# Design review of a minibinder against a Bacillota HPt domain protein

The target is a histidine-containing phosphotransfer (HPt) domain-containing protein from Bacillota, and the sequence used may be a single domain of it.

Target sequence: MSALLTDLRGRGCDIDSAMTRFLNNEEFYAKLYKKFVADPAFEGLGEALDTQDADLAFRHAHTLKGLTANMGLTPLYDLVVKIVEPLREGNCKPELKKIYDELMEQMKVYRILAARDGE

Starting minibinder, 75 residues: SNLIYLSEREAANAIIKEYDKVEKLIEEKKYKSSDEIREEIKKFDDKYDFSDQAKKALEELAKMLISLFNSVQAQ

This is the structural model for those sequences.
Amino acid sequence: MSALLTDLRGRGCDIDSAMTRFLNNEEFYAKLYKKFVADPAFEGLGEALDTQDADLAFRHAHTLKGLTANMGLTPLYDLVVKIVEPLREGNCKPELKKIYDELMEQMKVYRILAARDGE
Amino acid sequence: SNLIYLSEREAANAIIKEYDKVEKLIEEKKYKSSDEIREEIKKFDDKYDFSDQAKKALEELAKMLISLFNSVQAQ
């Protein structure tokens, strides 16, 4: 059993549901997970929030919402939704940057898990 | 029809290899539009007898590739 999937379950991710979408294949999930954590939308969202570009920020956040949902990454999904919904209305408040900072703090761990997989 | 049958493990490997191929072509700026990427993925999907779950996985990878294309295009 993959250490990655065990670690993700321990963090509250819905891995059982996600695995049904990934052919019940741990290697397939792990390869896509590594591509997911490298997605440019993570940094792109931060840049768009810094420039108060609500439309661009919404586009990046919406991409991340889909990715986190599909990969079963519930703690990340919950944070992304809090960013997406105000941006859908064109609202680029400074409070979103605090949520984004929490998202990226969580992402440090998820990226470490990706780097350790396959050791 | 004359589709290529793959096991679940073979399908996963084929999908990852297709993703890696398209990703490299995007980074090399070989695509002129996102429609070319969608067409490439459709040709790949049509070549095999993929399960519904495999088609869903491919759809999600297509979204990731389009996101990458848009990022590369903006540079």
């Amino acid at each position: 059993m993959s250490a990655l999937l065990t670690d993700l379950r321990g963090r509250g991710c819905d891995i059982d549901s996600a695995m049904t979408r990934f052919l019940n294949n741990e290697e397939f999930y792990a390869k896509l997970y590594k591509k997911f954590v490298a997605d440019p939308a993570f940094e792109g969202l931060g840049e768009a929030l810094d420039t108060q570009d609500a439309d661009l920020a919404f586009r990046h956040a919406h991409t991340l919402k889909g990715l986190t949902a599909n990969m079963g990454l519930t703690p990340l999904y919950d944070l992304v939704v809090k960013i997406v919904e105000p941006l859908r209305e064109g609202n680029c408040k400074p409070e979103l940057k605090k949520i984004y900072d929490e998202l990226m703090e969580q992402m440090k761990v998820y990226r470490i898990l990706a780097a350790r997989d396959g050791e | 029809s004359n589709l290529i049958y793959l096991s679940e493990r073979e399908a996963a490997n084929a999908i990852i290899k297709e993703y890696d191929k398209v990703e490299k072509l995007i980074e090399e700026k070989k695509y002129k539009s996102s429609d070319e990427i969608r067409e490439e993925i459709k040709k790949f999907d049509d070549k095999y007898d993929f399960s519904d779950q495999a088609k869903k996985a491919l759809e999600e990878l297509a979204k990731m590739l389009i996101s990458l294309f848009n990022s590369v295009q903006a540079q």

The site is mostly helical. It offers hydrophobic side chains, including target F28, L32 and L67, alongside polar ones such as K31, K35 and N70. From helix 1 of the starting binder, I15 and I16 rest on target F28, Y19 lies against target K35, and D20 and E23 form salt bridges with that lysine. From helix 3, A57 meets target F28, E60 hydrogen-bonds to target N70, L61 touches target L32, M64 contacts target K35 and L67, and S71 sits on target P40.

All structures and changes in binding described here are computed, and none is measured. Each candidate is compared with the parent sequence, meaning the best design up to that point.

1. With A12I, the binder's predicted hold on the target is about unchanged, and the parent sequence stays. In helix 1, A12 only grazes target L23, N25 and F28. Isoleucine sits more fully against L23 and N25, and binder Q53 also gains contact with L23. There appears to be room for a larger side chain, but filling it brings no clear benefit.

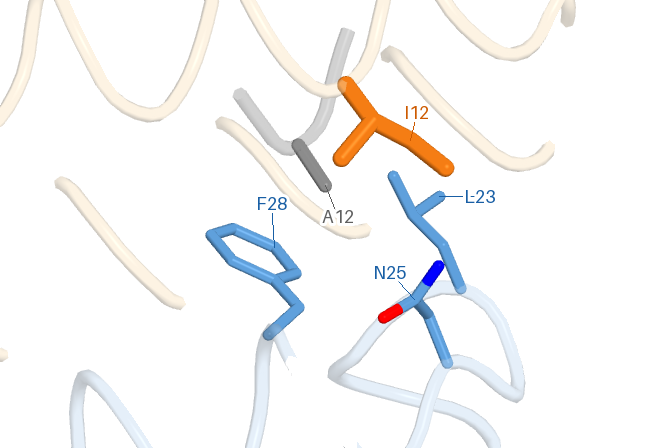
A12I, with the old side chain in gray, the new one in orange, and target L23, N25 and F28 in blue. Dashes in these pictures mark polar contacts in a single prediction; some don't hold up in repeat predictions, and the text doesn't count them.

2. Carrying I16R, the binder is predicted to bind less well than the parent sequence, and the edit is dropped. I16, in helix 1, lies against target F28 and K31, whereas the arginine candidate cannot be placed reliably. A plausible cause is that a positive charge replaces hydrophobic cover on an aromatic ring, close to a lysine that would repel it.

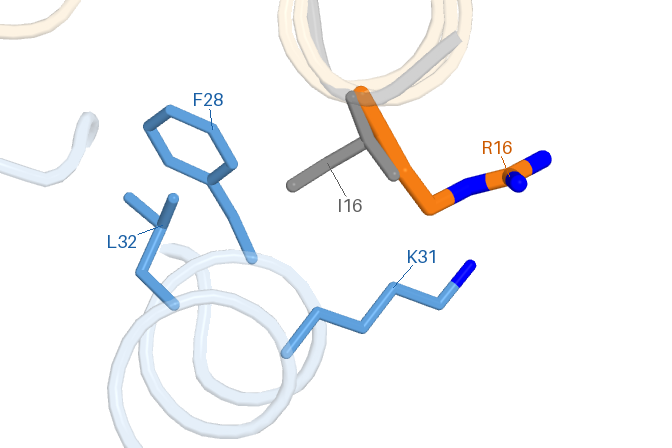
I16R laid onto the parent's pose, with target F28, K31 and L32.

3. The computed verdict on E60R is essentially unchanged binding, so the parent sequence stands. E60, in helix 3, touches and hydrogen-bonds to target N70. Arginine gives that up and lies against target R21. Either the hydrogen bond is worth little or the new contact makes up for it.

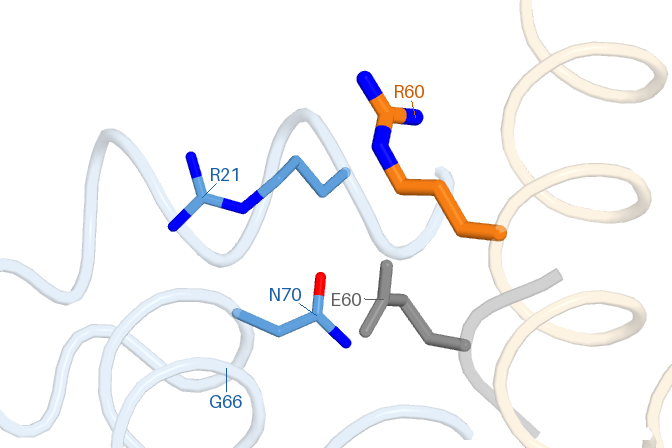
E60R with target R21, G66 and N70.

4. With I16L, the modelled hold on the target tightens, and the edit enters the parent sequence. Leucine keeps the contacts with target F28 and K31 and also reaches L32. The two side chains are equal in size and similarly hydrophobic, so the gain probably comes from shape: leucine branches farther from the backbone, and it is also generally more at home in a helix.

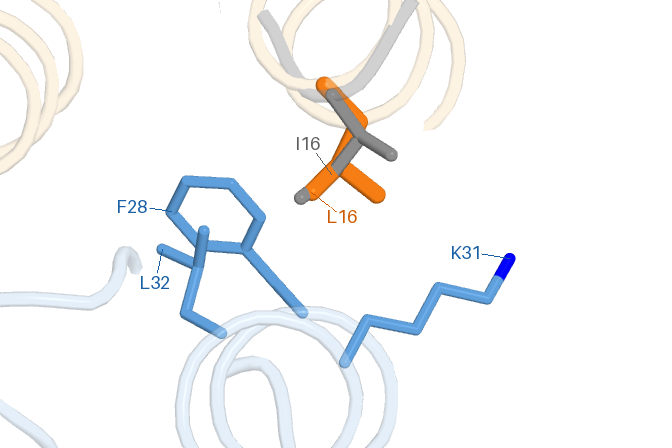
I16L with target F28, K31 and L32.

5. Carrying S71K, the binder is impaired in predicted binding, and serine is retained. S71 sits late in helix 3, against target P40. The lysine candidate yields no dependable structure of the complex, so contacts cannot show whether its length or its charge is responsible.

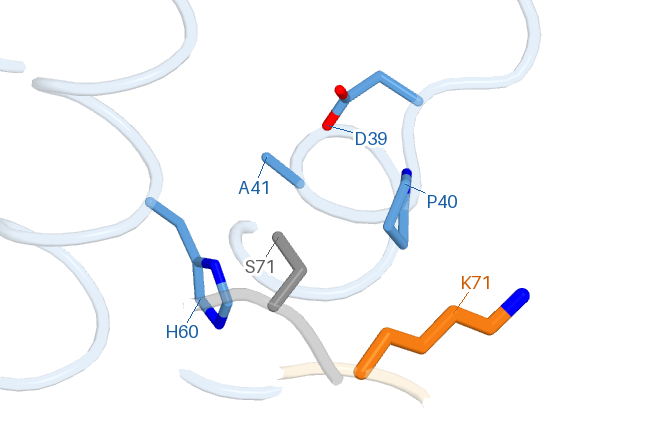
S71K with target D39, P40, A41 and H60.

6. The verdict on Q53N, A57F and K63T together is reduced predicted binding, and none is kept. All lie in helix 3. Binder Q53 hydrogen-bonds to the backbone of target T20 and touches L23, binder A57 nestles against target L23 and F28, and binder K63 just brushes target N70. The candidate's placement is uncertain. A shorter amide might miss the backbone, or a phenyl ring might crowd the alanine's space, but the effects cannot be separated.

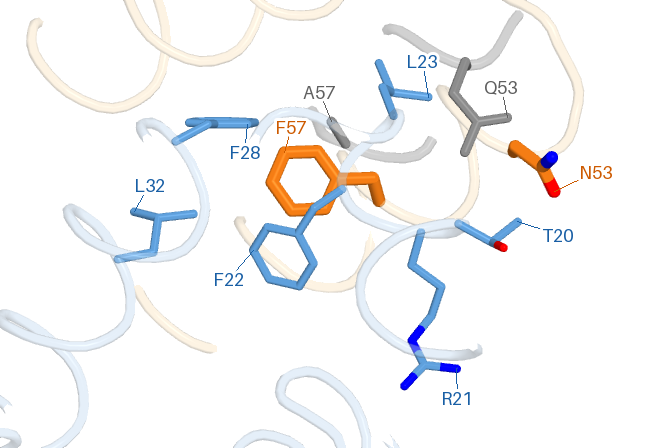
A57F and Q53N with target T20, R21, F22, L23, F28 and L32.

7. With S67T, the hold on the target is expected to loosen, and the parent sequence stays. S67, in helix 3, hydrogen-bonds to target D39 and contacts target T63. Threonine retains a hydroxyl, yet no trustworthy pose emerges. Its extra methyl group may hinder the hydrogen bond or suit the helix less well, though the contacts do not settle this.

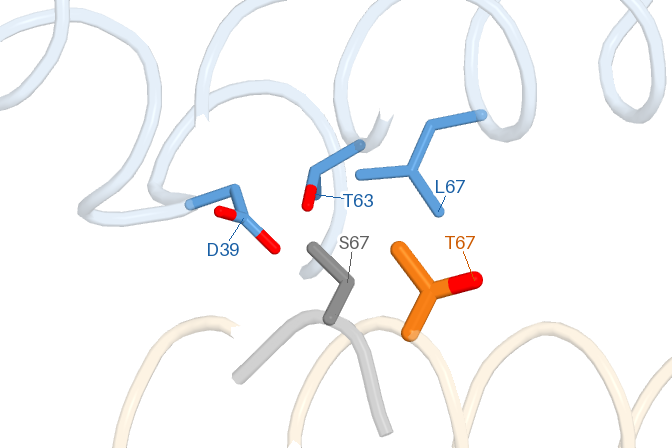
S67T with target D39, T63 and L67.

8. Carrying D20Y, the binder is predicted to be weaker than the parent sequence, and the edit is discarded. D20, in helix 1, forms a salt bridge with target K35. Tyrosine merely leans on that lysine, and binder E23 gains some packing there too. The added contact apparently does not repay swapping a small charged partner for a bulky ring.

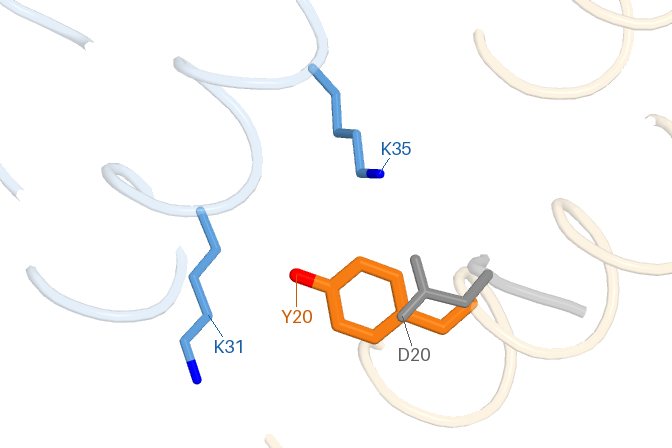
D20Y with target K31 and K35.

9. The computed verdict on A57Y is greatly reduced binding, so alanine remains. Its methyl group fits against target L23 and F28, and with tyrosine the binder has no reliable docked position. Together with the candidate containing A57F, this suggests that helix 3 runs too close to the target here to admit an aromatic ring.

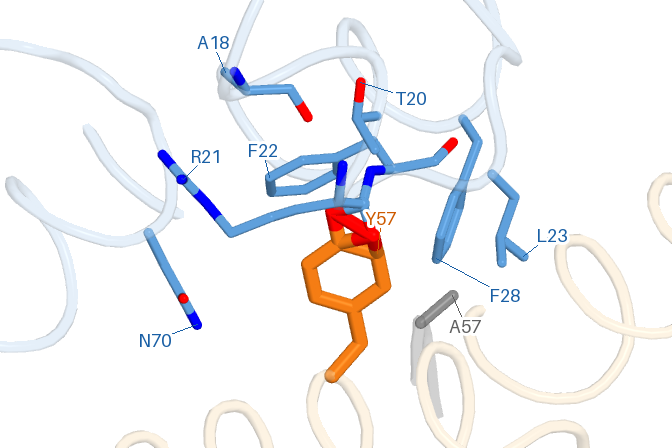
A57Y with nearby target residues, including F22, L23, F28 and N70.

10. With I15L, L16Y and Y19T, the predicted hold loosens sharply, and all are dropped. In the parent sequence, these helix 1 residues form a continuous surface: I15 on target F28, L16 on target F28, K31 and L32, and Y19 on target K35. The new contacts cannot be established. Adding bulk at 16 while removing it at 19 may spoil the fit, but no single edit can be blamed.

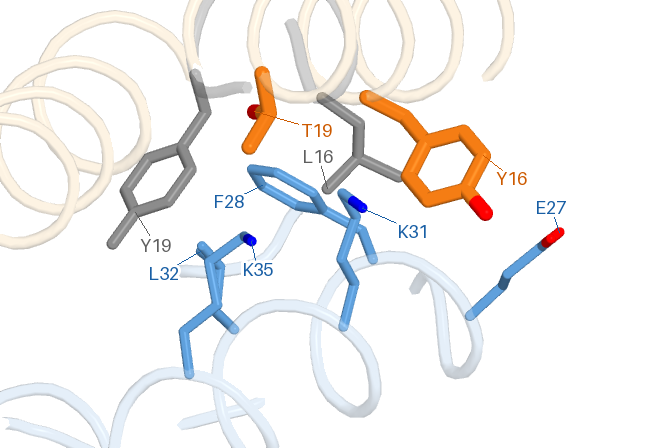
L16Y and Y19T with target E27, F28, K31, L32 and K35.

11. Carrying L68F, the binder is about level with the parent sequence in predicted binding, and leucine stays. Both side chains rest on target P40 from helix 3. The ring finds no additional partner, which may be why its greater size adds nothing evident.

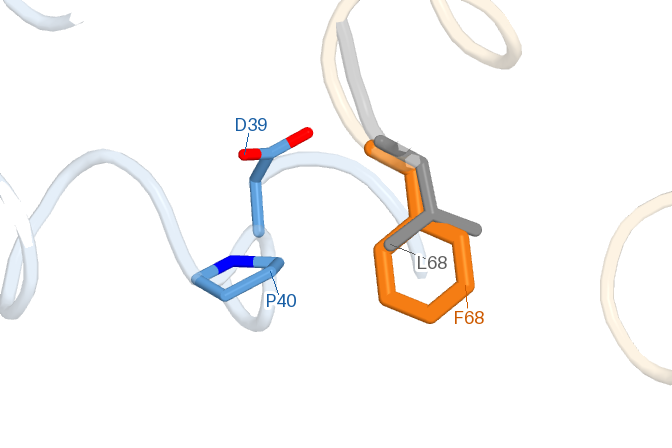
L68F with target D39 and P40.

12. The verdict on E8D with L61A is greatly improved predicted binding, and both join the parent sequence. In helix 1, E8 has no consistent target contact, while the shorter aspartate settles against target L23. In helix 3, L61 has by now no steady contact, and neither does the alanine replacing it. Binder Y19 newly reaches target L32. Less bulk at 61 may let the helices seat more closely, but the contacts explain so large a gain only in part, and neither edit is tested alone.

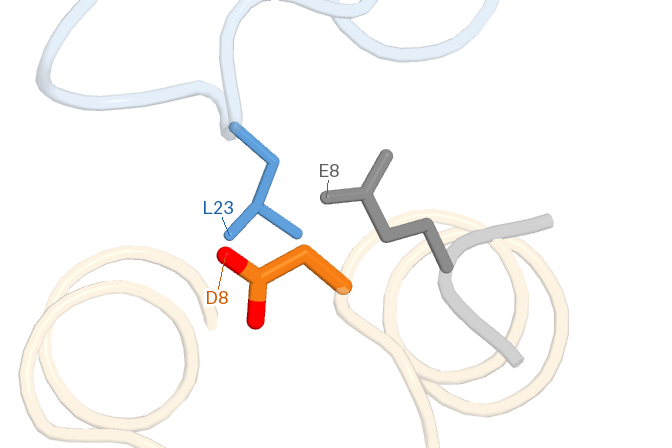
E8D with target L23.

13. With A11L, D20N and E23L, the modelled hold becomes far looser, and the parent sequence stands. In helix 1, A11 has no regular partner on the target, but D20 and E23 both form salt bridges with target K35. The candidate cannot be docked with confidence. Removing both negative charges is a likely cause, although a cost from leucine at 11 cannot be excluded.

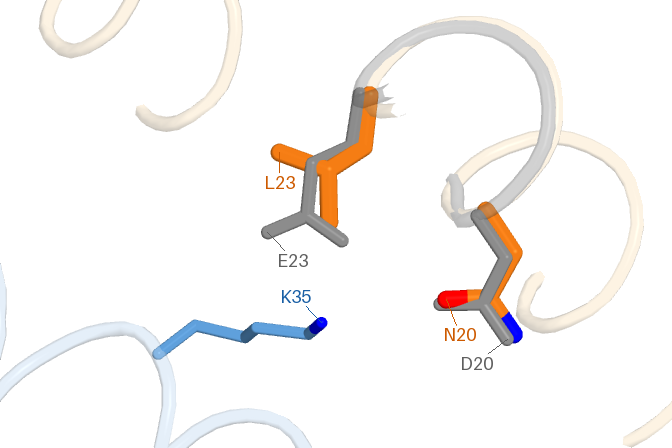
E23L and D20N laid onto the parent's pose, with target K35.

14. Carrying Y19F, D20N and S67R, the binder is predicted to bind far better and becomes the parent sequence. F19 keeps the tyrosine's contacts with target L32 and K35 and adds K31. N20 exchanges the salt bridge to target K35 for a hydrogen bond to K31, and R67 turns the hydrogen bond with target D39 into a salt bridge. The binder also shifts: its A12 moves from target F28 to L23 and N25, its N13 hydrogen-bonds to target N25, its L16 leaves target L32, and its L68 leaves target P40. Credit belongs to the set, but D20N is evidently tolerable in this setting, where binder E23 remains.

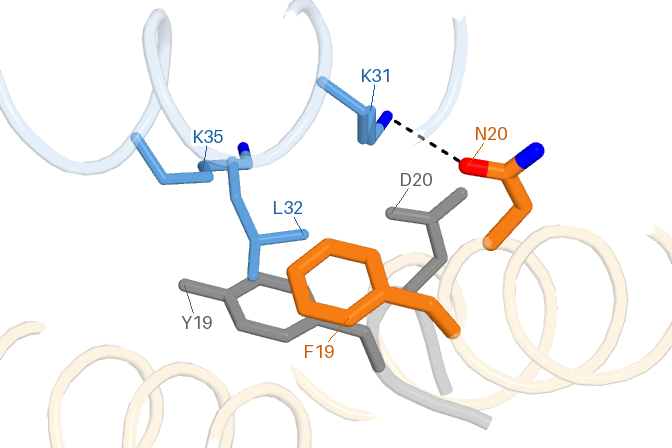
Y19F and D20N with target K31, L32 and K35.

15. The computed verdict on D8E, A11G and A61L is much reduced binding, and none is retained. Glutamate loses the contact D8 makes with target L23, and glycine loses the alanine's faint touch there. Leucine at 61 meets target F28, as alanine does. Binder I15 slides from target F28 to L23, binder F19 picks up target F28, and binder A12 and N13 both let go of target N25. Reversing the edits of candidate 12 may unseat helix 1, though glycine could also destabilize that helix.

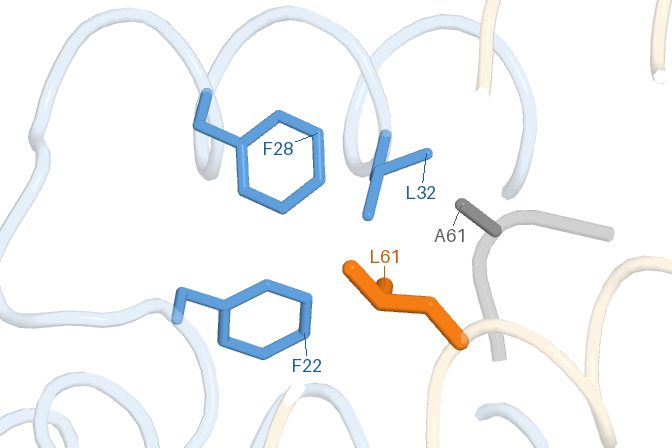
A61L with target F22, F28 and L32.

16. With S71A, the predicted hold is much the same, and serine stays in the parent sequence. In the current pose, either residue only skims target P40. The hydroxyl therefore seems dispensable, and both small side chains are tolerated at a position where lysine fares worse.

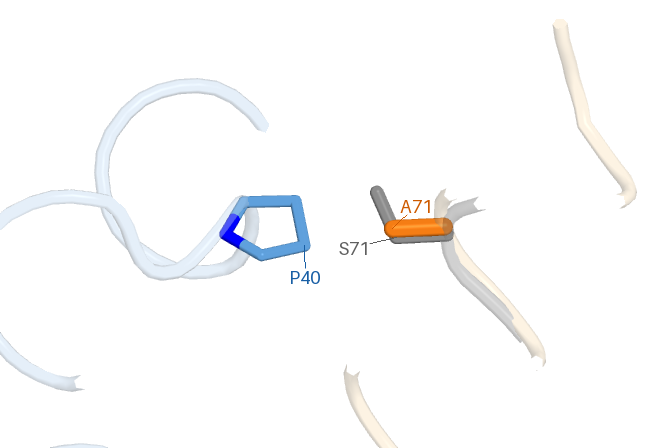
S71A with target P40.

17. Carrying E23M, the binder is severely impaired in predicted binding, and the edit is rejected. E23, in helix 1, now forms salt bridges with both target K31 and K35. Methionine still lies against the two lysines but cannot pair with their charges. Because this edit comes alone, it is good evidence that the charge matters here and that packing cannot replace it.

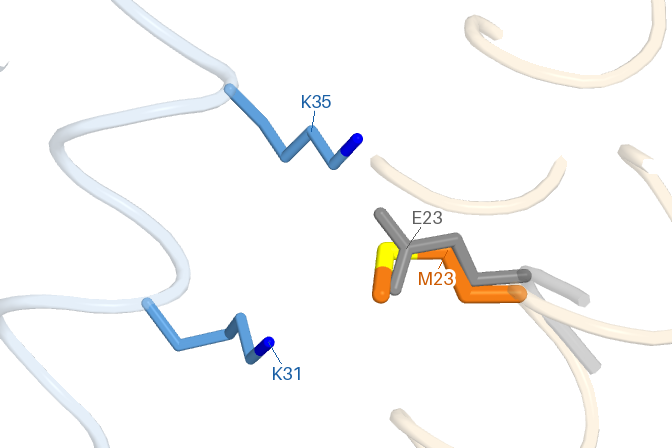
E23M with target K31 and K35.

18. The verdict on D8M, I15Y and M64E is a large fall in predicted binding, and the parent sequence is kept. D8 and I15, in helix 1, contact target L23 and F28 respectively, while M64, in helix 3, lies against target K35 and F36. No reliable complex is obtained for the candidate. Burying a carboxylate near F36 or crowding F28 with tyrosine could each be costly, but the individual effects are unknown.

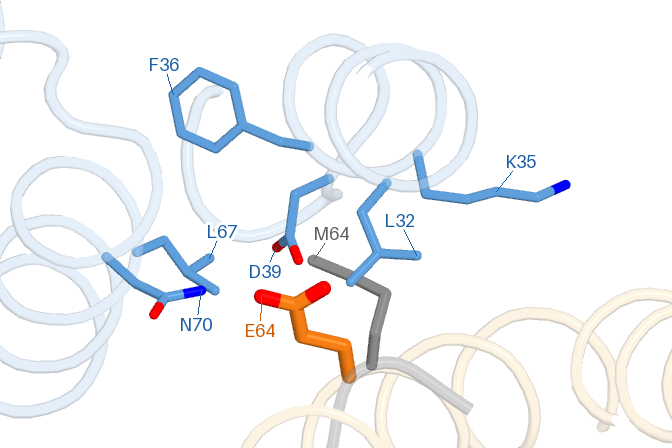
M64E laid onto the parent's pose, with target L32, K35, F36, D39, L67 and N70.

19. With E60I, the hold on the target is predicted to tighten, and the edit is carried forward. At this stage E60 touches target N70 without its earlier hydrogen bond. Isoleucine keeps that contact and adds target R21 and F22, while binder R67 gains contact with target L67. Since arginine at 60 makes little difference in an earlier parent sequence, this spot seems to reward hydrophobic surface more than either charge.

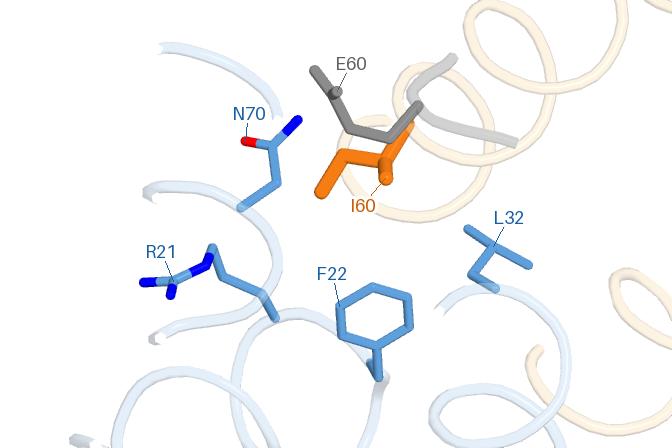
E60I with target R21, F22, L32 and N70.

The best design overall is candidate 19, which carries E8D, I16L, Y19F, D20N, E60I, L61A and S67R. It is predicted to bind far better than the starting design, and its interface is modelled with confidence.

Final sequence: SNLIYLSDREAANAILKEFNKVEKLIEEKKYKSSDEIREEIKKFDDKYDFSDQAKKALEIAAKMLIRLFNSVQAQ

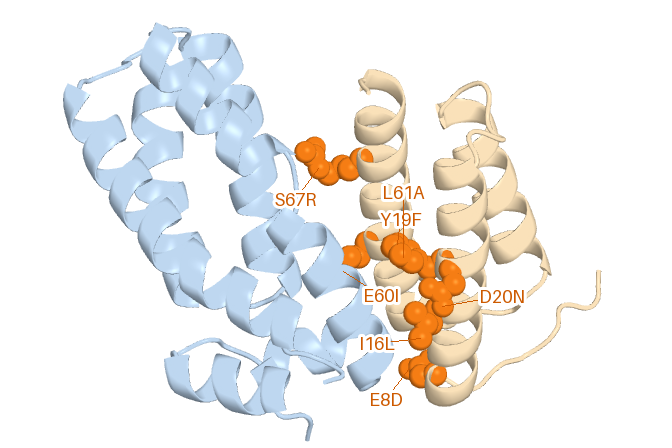
The whole final complex, with the target in pale blue, the binder in pale orange and the side chains that differ from the start as orange spheres.

The predictions favor a hydrophobic center of well-matched size. Binder I15, L16 and F19 together cover target F28, L32 and the neighboring lysines, binder M64 meets target F36, and binder I60 reaches target R21 and F22. Leucine at 16 and isoleucine at 60 are each supported by a single edit. Small residues appear to suit the positions where helix 3 faces target F28, with alanine at 57 and at 61, although the evidence for A61 is tied to that for D8, which touches target L23.

Around that center, the predictions favor complementary polar groups, most clearly glutamate at binder position 23, paired with target K31 and K35. Binder N20 against target K31 and binder R67 against target D39 are supported only as a set with F19. The final model also links binder E27 to target K35, binder N13 to target N25 and binder Q53 to the backbone of target T20, though none of these is tested alone.

The changes to avoid in the binder, by these predictions, are above all an aromatic ring at 57 and loss of the charge at 23, followed by arginine at 16, tyrosine at 20, threonine at 67 and lysine at 71. The larger hydrophobic residues tried at 12 and 68 are tolerated but offer no predicted gain.